Minibinder edits against a Vibrio type III secretion protein

Target, a Vibrio type III secretion protein or possibly one domain of it: MALTVKETSFIRQLISIRKRKEEKLAAQWRKLDEEQNKVQAERIQVYQLWSESRAALVDSEVNDNLLTRNELNQLVSDKRSQYAQERAKAESIIYLDNRIDQIEREKTELIRQKTLLIRGQEKLKGVLNEQ

Starting binder, 68 residues: VVFAFRADGGGVFSPPALRLLEAFARAFEDDDPDEDEALDRFAAASFPTRKDERRLRKFFRFLYRFEQ

Folding the sequences together gives this model.
Amino acid sequence: MALTVKETSFIRQLISIRKRKEEKLAAQWRKLDEEQNKVQAERIQVYQLWSESRAALVDSEVNDNLLTRNELNQLVSDKRSQYAQERAKAESIIYLDNRIDQIEREKTELIRQKTLLIRGQEKLKGVLNEQ
Amino acid sequence: VVFAFRADGGGVFSPPALRLLEAFARAFEDDDPDEDEALDRFAAASFPTRKDERRLRKFFRFLYRFEQ
Repeated sequence: MALTVKETSFIRQLISIRKRKEEKLAAQWRKLDEEQNKVQAERIQVYQLWSESRAALVDSEVNDNLLTRNELNQLVSDKRSQYAQERAKAESIIYLDNRIDQIEREKTELIRQKTLLIRGQEKLKGVLNEQ
Repeated sequence: VVFAFRADGGGVFSPPALRLLEAFARAFEDDDPDEDEALDRFAAASFPTRKDERRLRKFFRFLYRFEQ
């Protein structure tokens, strides 16, 4: 179909709009990639802290001294607190793993949307190249 | 997008032309305000003659085939 100048200009405007949207999706993907890297770095740090907490729990000091009732009660309370802190770190690792997986799914969806926009632009450019 | 065509008043398209414009707008599964604005400006620049209306319908029918 022979296109007028107004029709050709409209098609070029559509291509430009779709290119801007493609660029926005690319920027969003990069932002998610940066966030994923930060979450992965945090997971490494928490895992190290968790590992240290596990080692401290396994390497219990033998108390050679006789303990009063109050001293024994305090020791038991301190051990319960140590286990609670270890559990909190373990739960944080699970949360971070879930967050990484969520970000990866979001990144995949952005690529799908970007691919559709690229295909739409190529079709419109093809129309212009045929005149 | 269709609202802008009706708001112009003087450039009312026939019901078949409006249905084609609506079908074209829906072919972009994502309601993009920037594309809607471009469509509205393009449609508003058309004179409301029978020749202009026939040309406009032919053009959008042609583009619609490429969006499939």

The site spans the target's N-terminal loop (M1 to T4) and helical residues from K6 to K21 and R112 to V127. Hydrophobic L3, F10, I11, L14 and I17 lie among charged E7, R18 and K21. All structures and effects here are computed, not measured. Each variant is compared with the parent, the best design up to that point.

The predicted effect of A38I is weaker binding. Binder A38, in helix 2, rests against target Q13, and the variant cannot be placed reliably on the target. A bulkier, branched side chain may not fit where a methyl group does.

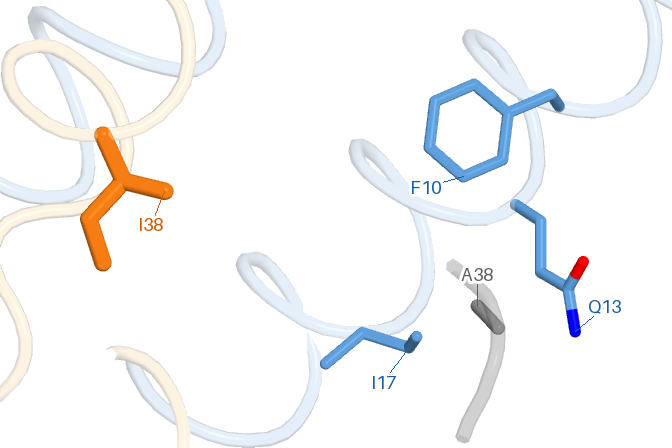
A38I overlaid on the parent's pose near target F10, Q13 and I17, with the old side chain gray, the new one orange and target residues blue. In every panel, a dashed line is a polar contact in that particular model; the description keeps to bonds found in a majority of the models.

Were the binder to take on F59M, the predicted result would be a large loss of binding. Binder F59, in helix 3, lies against target L3, E7, F10 and I11. With methionine, no dependable binding mode emerges, which suggests that a flexible hydrophobic chain cannot replace the flat ring.

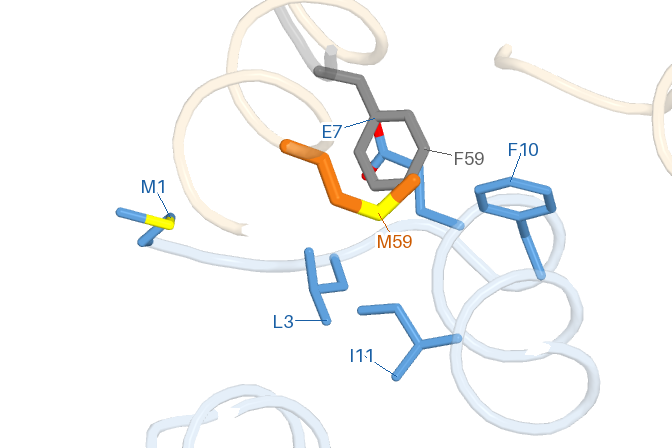
F59M with target M1, L3, E7, F10 and I11.

V2E+F28E yields a binder modelled as much looser. Both binder positions are in loops: V2 has no lasting target contact, while F28 covers target L14 and R18. The variant's placement is uncertain. Putting a charge beside L14 is plausibly costly, but the edits' effects cannot be separated here.

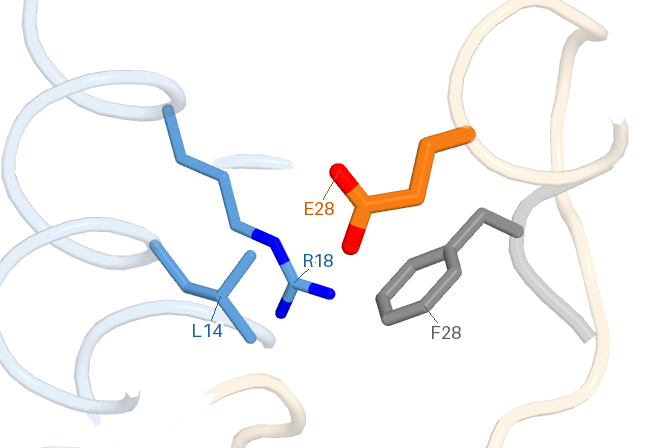
F28E overlaid on the parent's pose near target L14 and R18.

With F24Y+F28E, binding is expected to get much weaker. Binder F24, in helix 1, touches target F10, so both edits bring polar groups to hydrophobic contacts. No trustworthy complex results. Any attraction between the glutamate and target R18 is apparently not enough, though either edit could cause the loss.

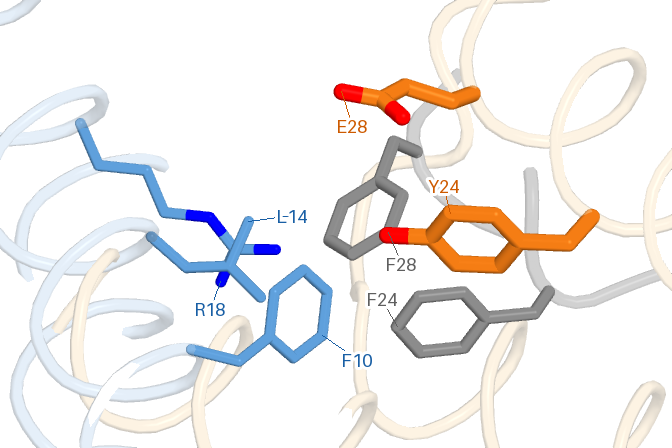
F24Y+F28E overlaid on the parent's pose near target F10, L14 and R18.

Taking on F28M+F42M would bring a large loss of predicted binding. Besides the F28 ring, this removes that of binder F42, which reaches from helix 2 to target K6, E7 and F10. The variant finds no clear position. Both replacements are hydrophobic, so ring shape probably matters at one or both sites.

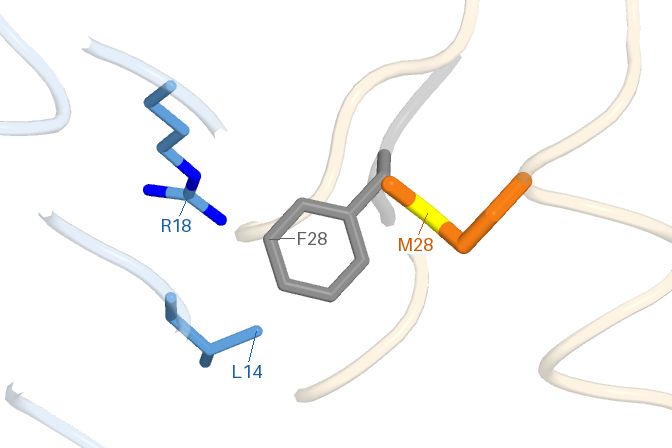
F28M overlaid on the parent's pose near target L14 and R18.

F59Y yields a binder predicted to be far looser, with no reliable placement. Tyrosine keeps the ring but adds a hydroxyl, which may lack room or a hydrogen-bond partner among target L3, F10 and I11. Together with F59M, this suggests a close fit to phenylalanine.

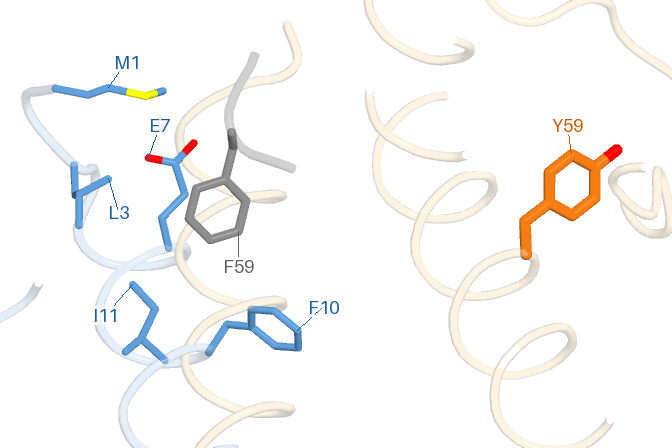
F59Y overlaid on the parent's pose near target M1, L3, E7, F10 and I11.

The expected effect of D32E+K58M is that binding weakens. Binder D32, in a loop, only grazes target I17 and K21, and binder K58, in helix 3, lies against target M1. The edits lengthen an acid and remove a positive charge. The modelled complex is too uncertain to show which matters.

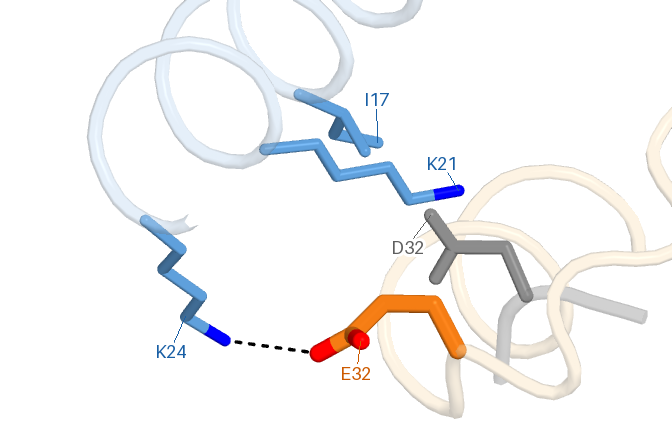
D32E with target I17, K21 and K24.

Were the binder to adopt A25L+F66V, predicted binding would improve, and this variant becomes the parent. Binder F66, in helix 3, touches target V127; valine keeps that contact and adds target K123. The smaller side chain may let the helix settle closer. Binder position 25, in helix 1, has no sustained target contact before or after, but could contribute through the fold.

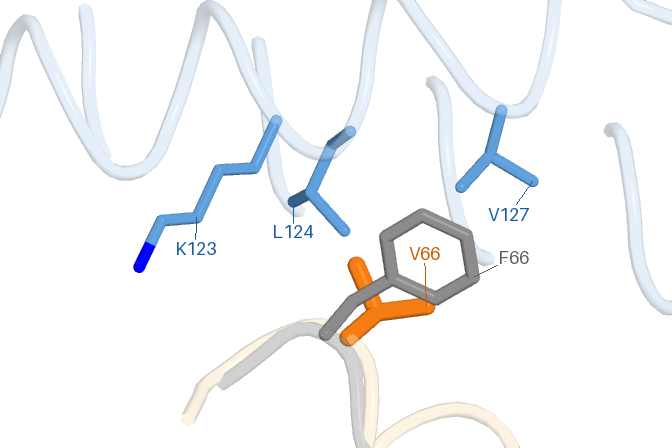
F66V with target K123, L124 and V127.

L21M yields a binder modelled as tighter and is carried forward. Neither leucine nor methionine at this position in binder helix 1 keeps contact with the target. Elsewhere, binder F60 regains a contact with target F10 that it has in the starting design, perhaps through repacking within the binder.

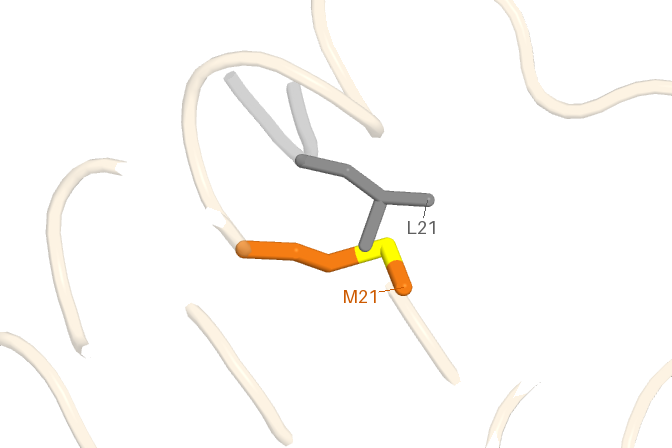
L21M, with the old binder overlaid on the new pose and no target residue near enough to draw.

Under F59M+V66I, binding is predicted to get far weaker. The variant gives up the F59 ring and enlarges binder V66 beside target K123 and V127, and it has no dependable placement. F59M alone is already predicted to be very costly, so this says little about isoleucine at 66.

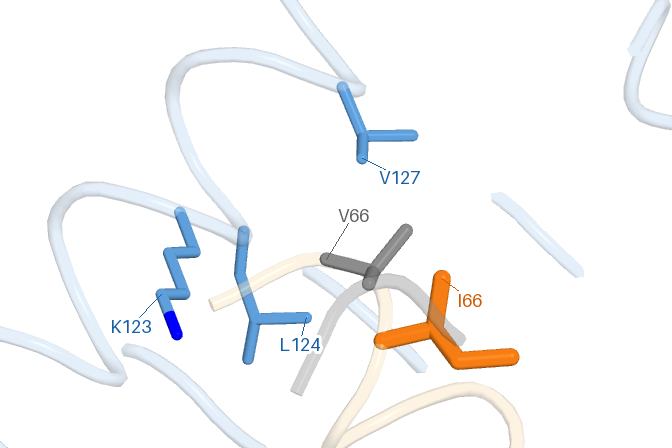
V66I overlaid on the parent's pose near target K123, L124 and V127.

Were the binder to take on V2E alone, the computed result would be a large loss of binding. Neither side chain holds a target contact, yet the binder shifts: its F3, V12 and F13 now meet target Q13, T4 and E7, respectively. The charge may disturb the binder's hydrophobic N-terminal stretch. This also means the earlier V2E+F28E loss cannot be assigned to F28E.

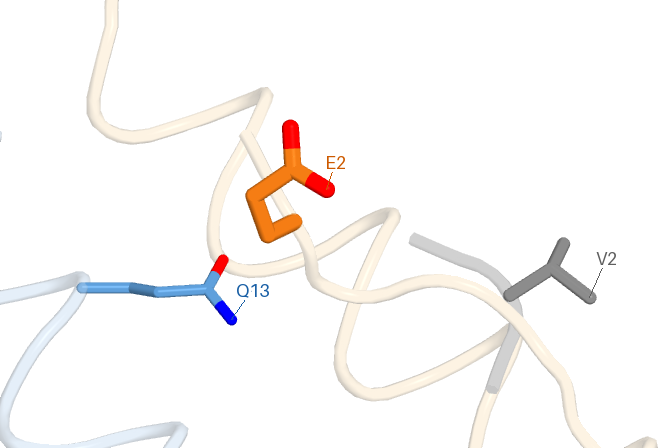
V2E near target Q13, with the old binder overlaid on the new pose.

F59N yields a binder predicted to be much looser, with no reliable placement. A small, polar amide probably cannot cover target L3, F10 and I11 as the ring does. Like the other replacements of binder F59, this points to a site that suits phenylalanine closely.

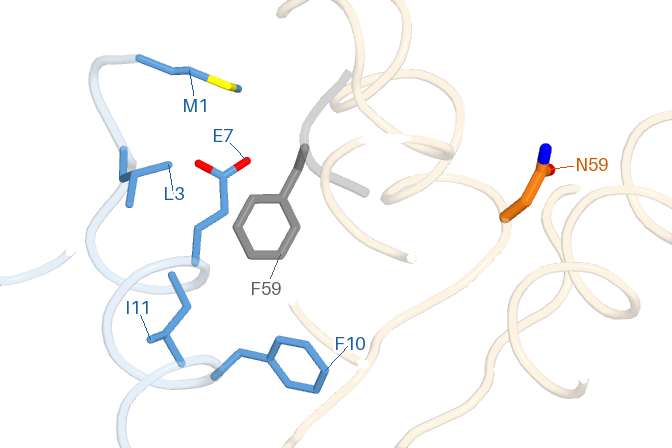
F59N overlaid on the parent's pose near target M1, L3, E7, F10 and I11.

The predicted effect of S14D+L39A is that binding gets stronger, and this variant becomes the parent. Binder position 14, in a loop, has no regular target contact either way. In helix 2, binder L39 only brushes target F10 before the edit, whereas A39 sits against it. Binder F28, E29 and D30 also gain contacts with target L117, L116 and K21, respectively. The smaller residue may allow a closer approach, although neither edit is tested alone.

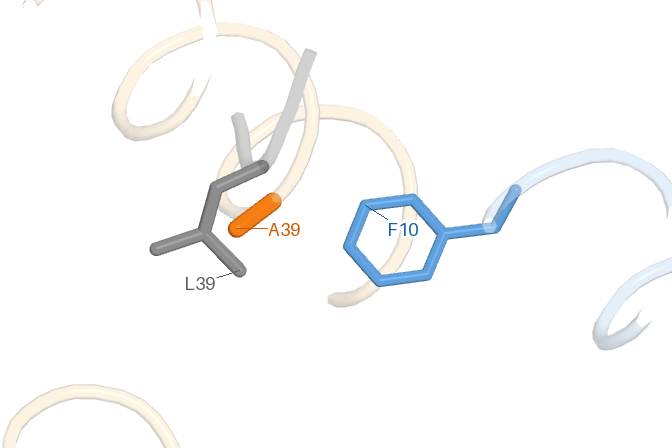
L39A with target F10.

With V2E+E67L, the computed result is far weaker binding. Binder E67, in helix 3, forms a salt bridge with target R18 and a backbone hydrogen bond to target K123. Leucine instead makes packing contacts with target R18, G120 and L124. Binder F24 loses target L14, and binder F28 loses target R18 and L116. Losing the charge pair may hurt, but V2E, again without target contact, could account for the drop by itself.

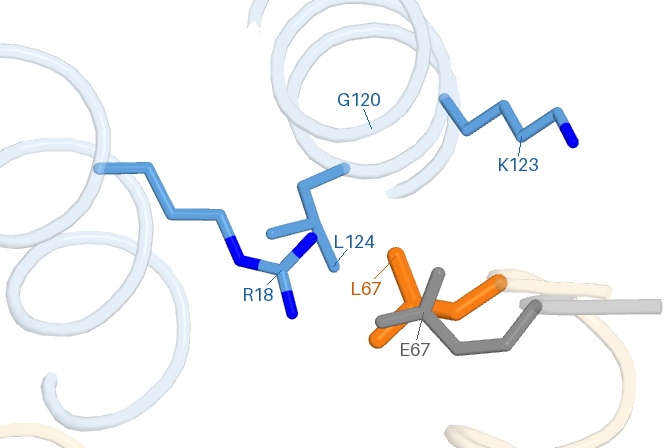
E67L with target R18, G120, K123 and L124.

Adopting E35Y+L63F would result in a large predicted loss of binding. Binder E35, in helix 2, lies along target L14, I17 and R18 and forms a salt bridge with R18. Binder L63, in helix 3, touches target I11. The variant has no clear binding mode; the lost charge, crowding by the new rings, or both may be responsible.

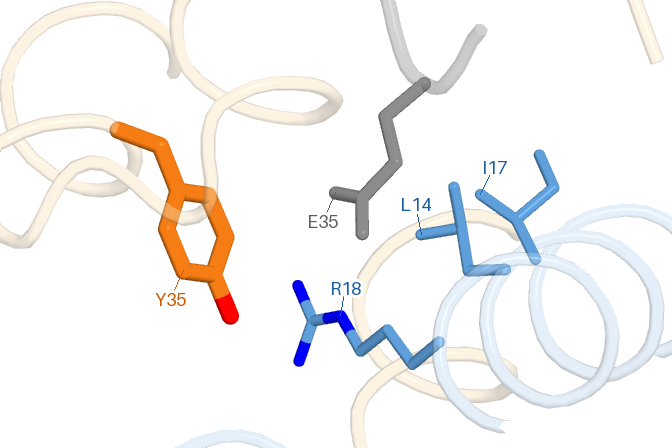
E35Y overlaid on the parent's pose near target L14, I17 and R18.

L18G yields a binder modelled as far looser. This position in binder helix 1 has no lasting target contact with either residue. Yet binder F28 loses target R18, and binder D30 loses both its packing and its salt bridge with target K21. Glycine probably loosens the helix that positions their loop.

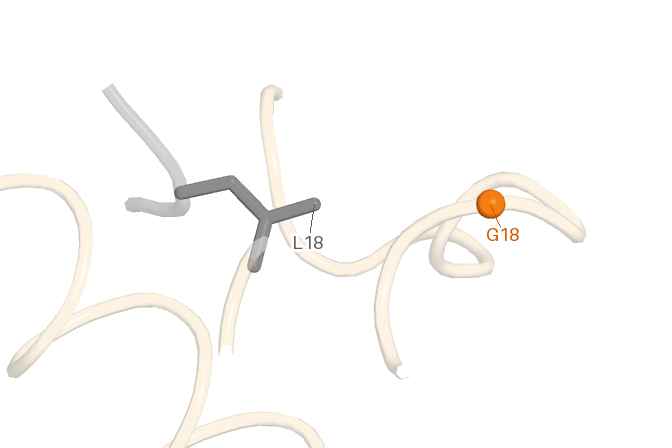
L18G, with the old binder overlaid on the new pose and no target residue near enough to draw.

The best design carries S14D+L21M+A25L+L39A+F66V. It has a confidently modelled interface and is predicted to bind far better than the start.

Final binder: VVFAFRADGGGVFDPPALRLMEAFLRAFEDDDPDEDEAADRFAAASFPTRKDERRLRKFFRFLYRVEQ

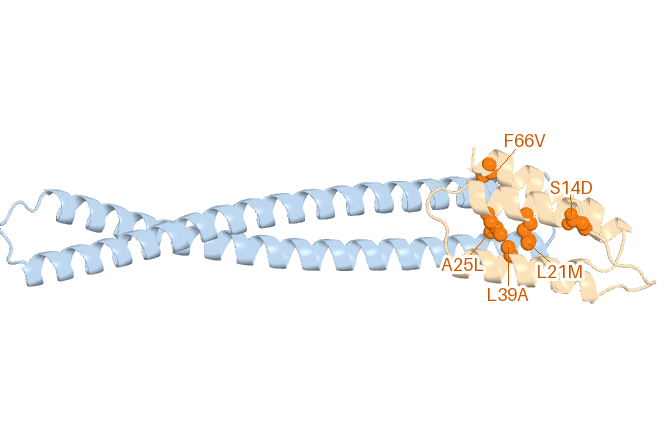
The whole final complex, with the target pale blue, the binder pale orange and side chains that differ from the start as orange spheres.

Against this target, the predictions favor aromatic cover for the hydrophobic surface around target F10. Binder F59 is the clearest case, since methionine, tyrosine and asparagine all fare much worse. Binder F24, F42, F60 and L63 cover the same surface, and binder F28 reaches target R18, L116, L117 and G120. Of these, F24, F28, F42 and L63 are changed only in pairs, and F60 not at all, so their individual weight is uncertain.

The favored design meets the target's basic residues with acids: binder E35 and E67 with target R18, D30 and D32 with target K21, and E29 with target R112. Binder R55 pairs with target E7. Small side chains appear to suit binder position 38 and, on evidence from paired edits, 39 and 66. Away from the interface, the predictions favor methionine at binder position 21 and argue against glutamate at 2 or glycine at 18.